A nanobody against a bacterial anti-sigma factor antagonist

The nanobody covers a patch of the anti-sigma factor antagonist where loops meet helices. The loops present an exposed phenylalanine and an aspartate, while the helices offer leucines and a methionine among polar side chains, including another aspartate.

The target sequence is: MSSTVSVLQPSGILDSTKVESFRQQVEEALAAGADIVLVDLQDISFIDSSGLGALVVVLKKVRAVDRRMYICSVNDQVRMLFELTSMDQVFSVLADRAEFEAKVLNAAE

The starting nanobody is: QVQLQESGGGLVQPGGSLRLSCAASGFYGWILYESWVRQAPGEGREWVSFIVISDGKTYYADSVKGRFTIARDNVKNTLYLLMDSLKSDDTAVYYCAKFVRISWGINKSYWGQGTQVTVSS

In silico complex, binder last:
Amino acid sequence: MSSTVSVLQPSGILDSTKVESFRQQVEEALAAGADIVLVDLQDISFIDSSGLGALVVVLKKVRAVDRRMYICSVNDQVRMLFELTSMDQVFSVLADRAEFEAKVLNAAE
Amino acid sequence: QVQLQESGGGLVQPGGSLRLSCAASGFYGWILYESWVRQAPGEGREWVSFIVISDGKTYYADSVKGRFTIARDNVKNTLYLLMDSLKSDDTAVYYCAKFVRISWGINKSYWGQGTQVTVSS
């Protein structure tokens, strides 16, 4: 069994200047038939309140169409942000792409 | 009206020290954490340090551990970054940022205008 995965890898700081573009990319991935959206944050150094809001909004959009979203490669700032806001209980966070492949793609076989 | 003002940047030789300050006023709500973020010329922004207000715990990027200290003066409502043993790689614009809970479930981040730190021989 295979699933269609779309990987989004934003860079820099996820803030109000990047939010609309990021949301549109997720919507395009879903429209193109992605079963799973992976948000790889390895190139993100910092997320502010607007960026956090965007992640919540896209999670809701993905779940509304019965698809799954994962986040990987968070740094210390992002991990702290998720913990302080309890988003670590909401987001499915994996260490990196290799863990995503092992635990999500390969384990489901 | 929220205002964040950084100060204390400047030109310094390698091995030197600087203290950055971030004064804040006009907040409505309560601060969850405060942070320093930097951006070197031609590069993306990099987080440097943050402090969690509720318990005072501090965190540092690996590139600055042991050299930088984040501290807060609660009386003056001022955030500091004490920078020691500066290297040329520390050359950047340094921004302070505050993550504020406005009300339950509503958060707002505020950013300063930045202060330049230049480390050159």

Nothing here has been assayed, and all structures and effects on binding are a model's predictions. Residues are numbered sequentially along each chain, without an antibody numbering scheme. Each trial edits the running best, initially the starting nanobody.

Trial 1 is Y33R, in CDR1. The tyrosine hydrogen bonds to target Q77 and rests against M80, L81 and L84. The variant is predicted to be a far worse binder than the running best. It has no reliable pose on the target, perhaps because a long, charged side chain suits this largely hydrophobic surface poorly.

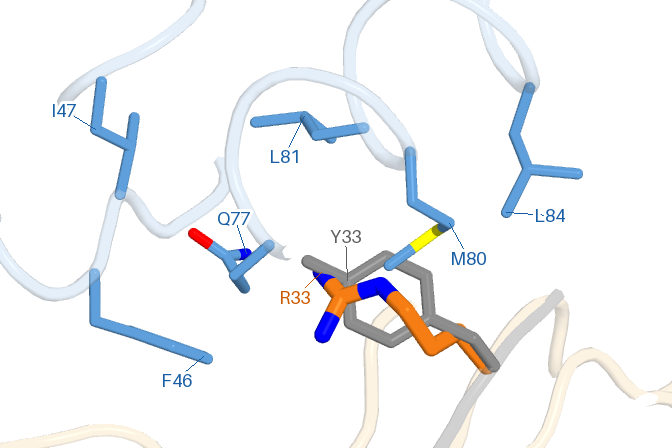
Y33R overlaid on the earlier pose near target Q77, M80, L81 and L84, with the old side chain gray, the new one orange and target residues blue. In every panel, a dashed line is a polar contact in that particular model; the description keeps to bonds found in a majority of the models.

For trial 2, consider S109Q, in CDR3. The serine lies against target D48 and S49, and hydrogen bonds to S49 through both its backbone and its side chain. Relative to the running best, predicted affinity is lowered. The new contacts are uncertain, but glutamine may be too long to reproduce the serine's bonding.

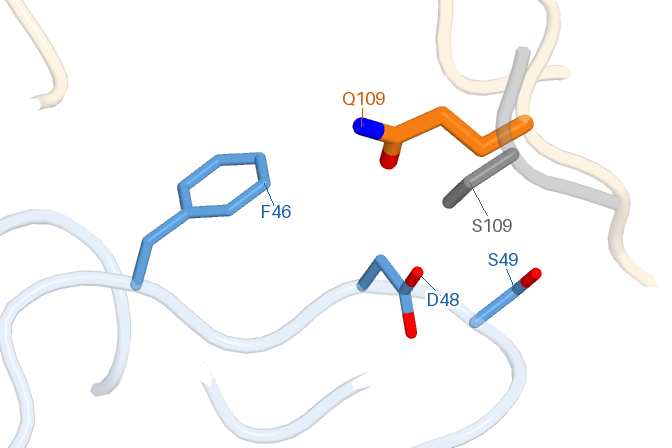
S109Q beside target F46, D48 and S49.

Trial 3 makes F99I, at a CDR3 residue that touches target S49, L81 and T85. The modelled complex is likely much looser than with the running best. No dependable pose emerges, and a shorter, branched side chain probably cannot fill the ring's space.

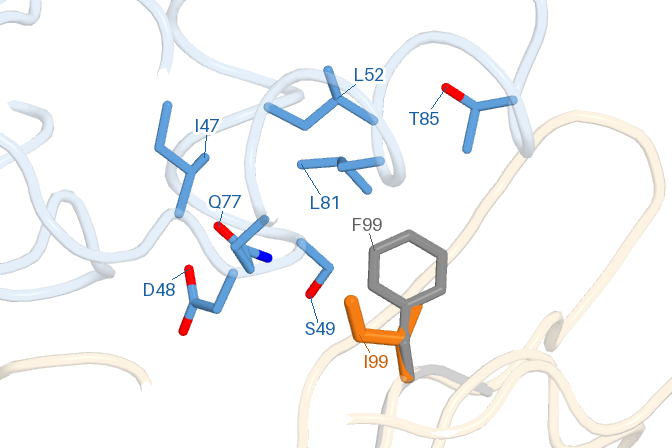
F99I overlaid on the earlier pose near target S49, L52, L81 and T85.

Trial 4 combines Y33L, F99Q and S109H. The original residues span the target from M80 and L84, through L81, to D48 and S49. This variant is expected to bind far worse than the running best. Its placement is unresolved, and the loss cannot be assigned to any one edit.

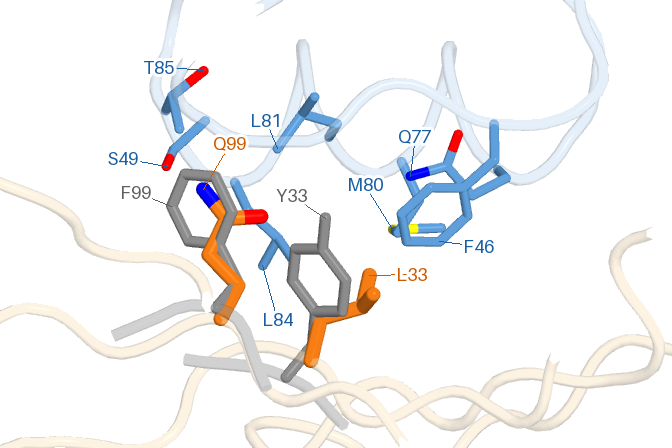
Y33L and F99Q among target S49, Q77, M80, L81, L84 and T85.

For trial 5, consider Y33I, W104D and S109D. Binder Y33 touches the helix around target L81, S109 meets target D48 and S49, and W104 in CDR3 has no lasting contact. Predicted affinity is neither clearly raised nor lowered, so the running best stays. I33 touches target L84. D109 keeps a hydrogen bond to the backbone of target S49 but sits near the like charge of D48, which loses its hydrogen bond to binder W111. Gains and losses may be cancelling.

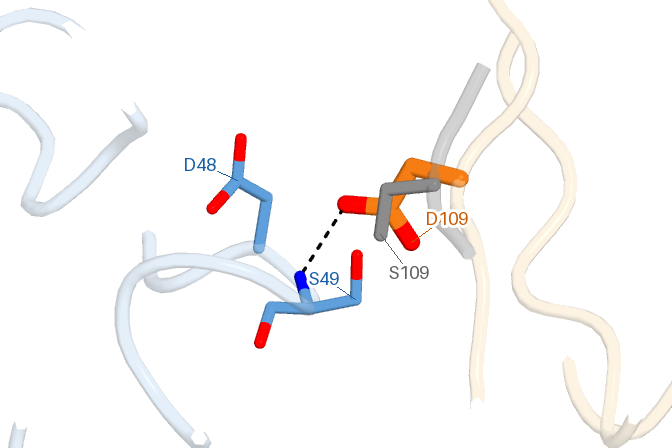
S109D beside target D48 and S49.

Trial 6 is S109Y, replacing the serine bonded to target S49. The computed complex is likely much looser than with the running best. The variant cannot be placed with confidence, and the ring is plausibly too bulky for so close an approach.

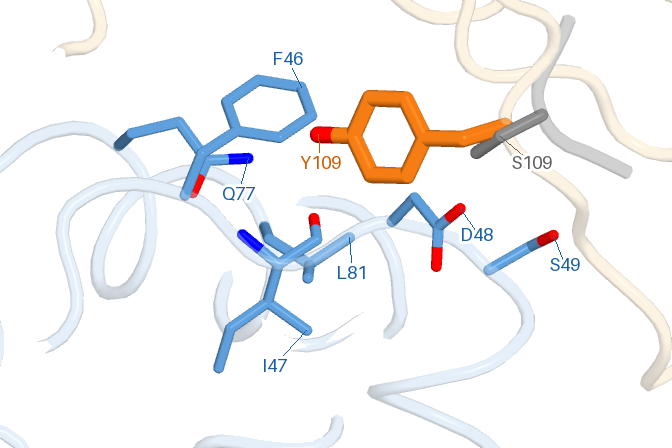
S109Y overlaid on the earlier pose near target F46, D48 and S49.

Trial 7 is Y33A, replacing the tyrosine that meets target Q77, M80, L81 and L84. The variant is predicted to be a better binder than the running best, and the edit is carried forward. A33 only grazes target L84, and binder V52 loses its contact there, while binder Y59 now reaches target D76. Removing the ring may let the nanobody settle more favorably, outweighing the lost contacts.

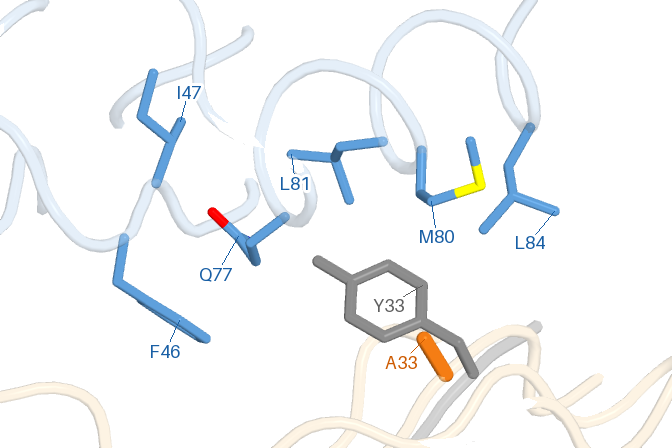
Y33A facing target Q77, M80, L81 and L84.

For trial 8, consider Y59R, in CDR2, where the tyrosine leans on target D76. Relative to the running best, predicted affinity is raised, and the edit is kept. Arginine preserves the contact and adds a salt bridge to D76, so pairing opposite charges is the likely reason.

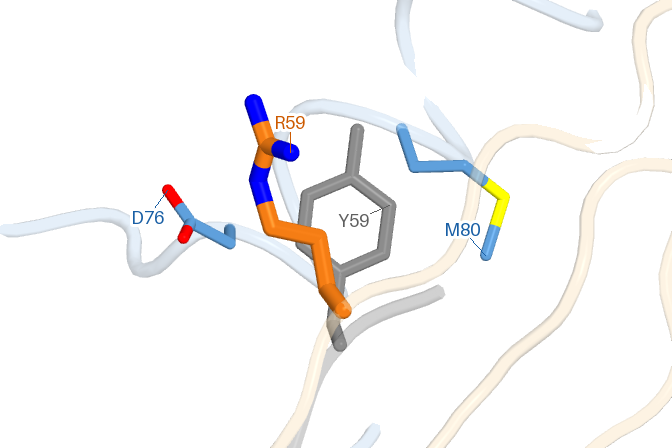
Y59R beside target D76 and M80.

Trial 9 combines F50L, N107R and S109D. F50 in CDR2 covers target D76, Q77 and M80, N107 in CDR3 brushes target S49 and T85, and S109 adjoins target D48 and S49. The modelled complex is likely much looser than with the running best. No trustworthy pose is found. A lost ring or repulsion from target D48 could contribute, although S109D is tolerated in the combination of trial 5.

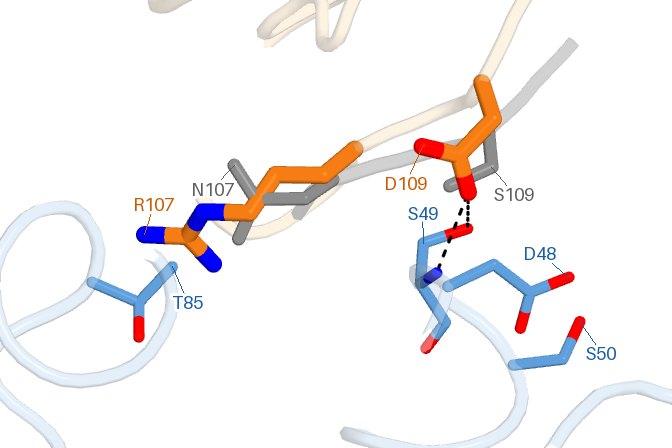
S109D and N107R near target D48, S49, S50 and T85.

Trial 10 is D55T, at a CDR2 position with no steady hold on the target. The variant is predicted to be about as good a binder as the running best, and is not kept. Threonine makes no lasting contact either, which probably explains the indifference.

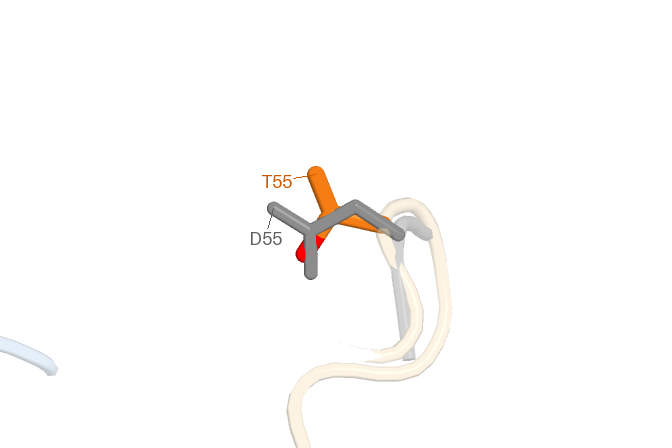
D55T, with no target residue near enough to draw.

For trial 11, consider R59Y, F99Y and S109G. R59 pairs with target D76, F99 meets target S49, L81 and T85, and S109 bonds to target S49. Predicted affinity is greatly lowered relative to the running best. The pose is uncertain. Losing the salt bridge, adding a hydroxyl to the ring and removing the serine's hydroxyl are all possible causes.

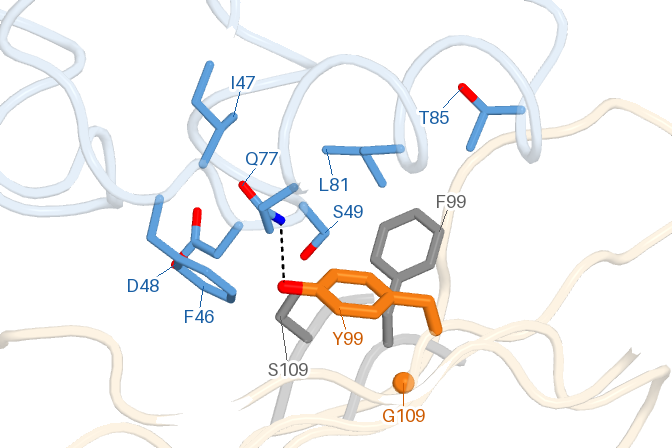
F99Y and S109G near target D48, S49, L81 and T85.

Trial 12 combines A33F, K108Y and S109K. In the running best, A33 touches target M80, K108 in CDR3 skims target S49, and S109 lies against target D48 and S49. The computed complex is likely much looser. It has no settled pose, and crowding at binder position 33 or 109 is plausible, though the edits cannot be separated.

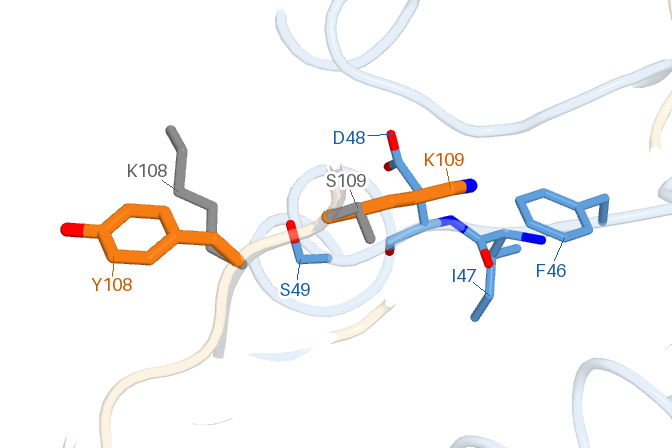
S109K and K108Y overlaid on the earlier pose near target F46, D48 and S49.

Trial 13 makes F50R, F99T and N107P. F50 covers target D76, Q77 and M80, F99 meets target S49, L81 and T85, and N107 lightly touches target S49 and T85. The variant is expected to bind far worse than the running best. Its contacts cannot be established, but removing both rings probably costs much hydrophobic packing.

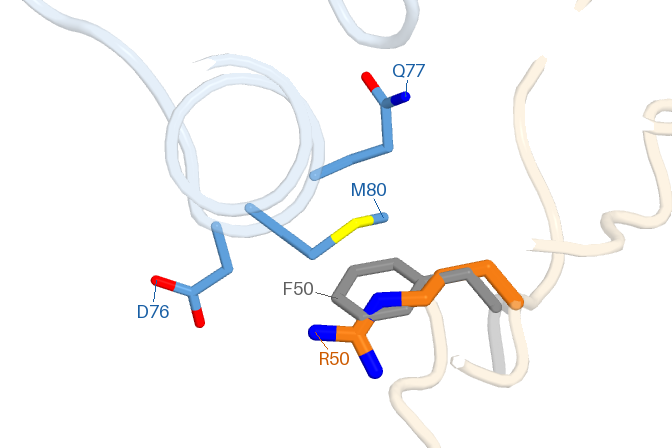
F50R beside target D76, Q77 and M80.

For trial 14, consider W30E, A97V and W104A. Neither W30 in CDR1 nor W104 holds a steady contact, while A97 in CDR3 just reaches target F46. Relative to the running best, predicted affinity is raised, and all three edits are carried forward. V97 sits against target F46, whereas E30 and A104 make no lasting contact. Valine may fill a gap beside the ring, but its contribution is not isolated.

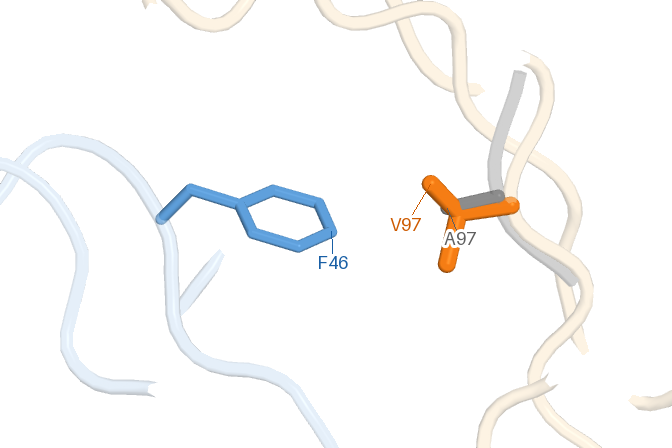
A97V beside target F46.

Trial 15 is S109T, adding a methyl group to the residue that meets target D48 and S49. The modelled complex is likely much looser than with the running best. Threonine keeps the hydrogen bonds to target S49 and adds another, and binder R45 gains a backbone hydrogen bond to target S45. However, packing against S49 is lost, as is the bond from binder W111 to target D48. The branch may disturb a close fit, although these contacts do not readily explain so large a loss.

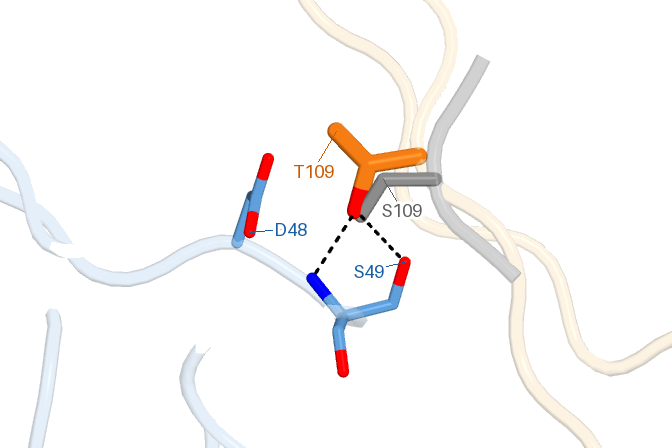
S109T beside target D48 and S49.

Trial 16 is S109K, again at the serine against target D48 and S49. The variant is predicted to be a far worse binder than the running best. No credible pose results, which suggests that any attraction to D48 cannot make up for lysine's length and the missing hydroxyl.

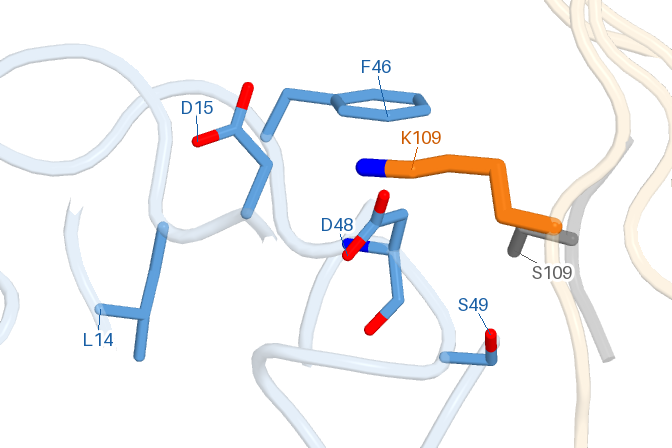
S109K overlaid on the earlier pose near target D15, F46, D48 and S49.

The best design overall comes from trial 14. It carries W30E, Y33A, Y59R, A97V and W104A, and is predicted to bind far better than the start.

Its sequence is: QVQLQESGGGLVQPGGSLRLSCAASGFYGEILAESWVRQAPGEGREWVSFIVISDGKTRYADSVKGRFTIARDNVKNTLYLLMDSLKSDDTAVYYCVKFVRISAGINKSYWGQGTQVTVSS

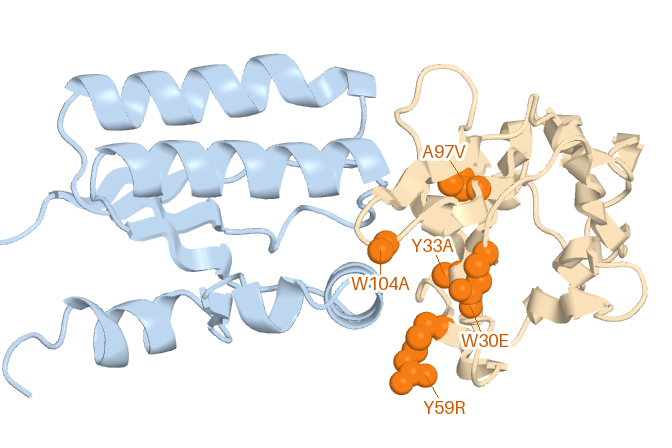
The whole final complex, with the target pale blue, the binder pale orange and side chains that differ from the start as orange spheres.

The predictions favor a binder that surrounds target F46 with mostly hydrophobic side chains, here from S35, V37, W47, V97 and W111. Against the helices they favor keeping binder F99 on target L81 and T85, and binder F50 on target D76, Q77 and M80, although F50 is edited only in combinations. Binder position 33 does best with a small alanine, and position 59 with an arginine that pairs with target D76. Serine is preferred at binder position 109, where it bonds to target S49 while nearby W111 bonds to target D48.

The predictions argue against arginine at binder position 33, isoleucine in place of the ring at 99, and longer or branched side chains at 109, where aspartate is tolerated in just one combination. Binder positions 30, 55 and 104 make no steady contact and leave more freedom. On this surface, a close fit appears to matter more than added bulk or extra hydrogen bonds.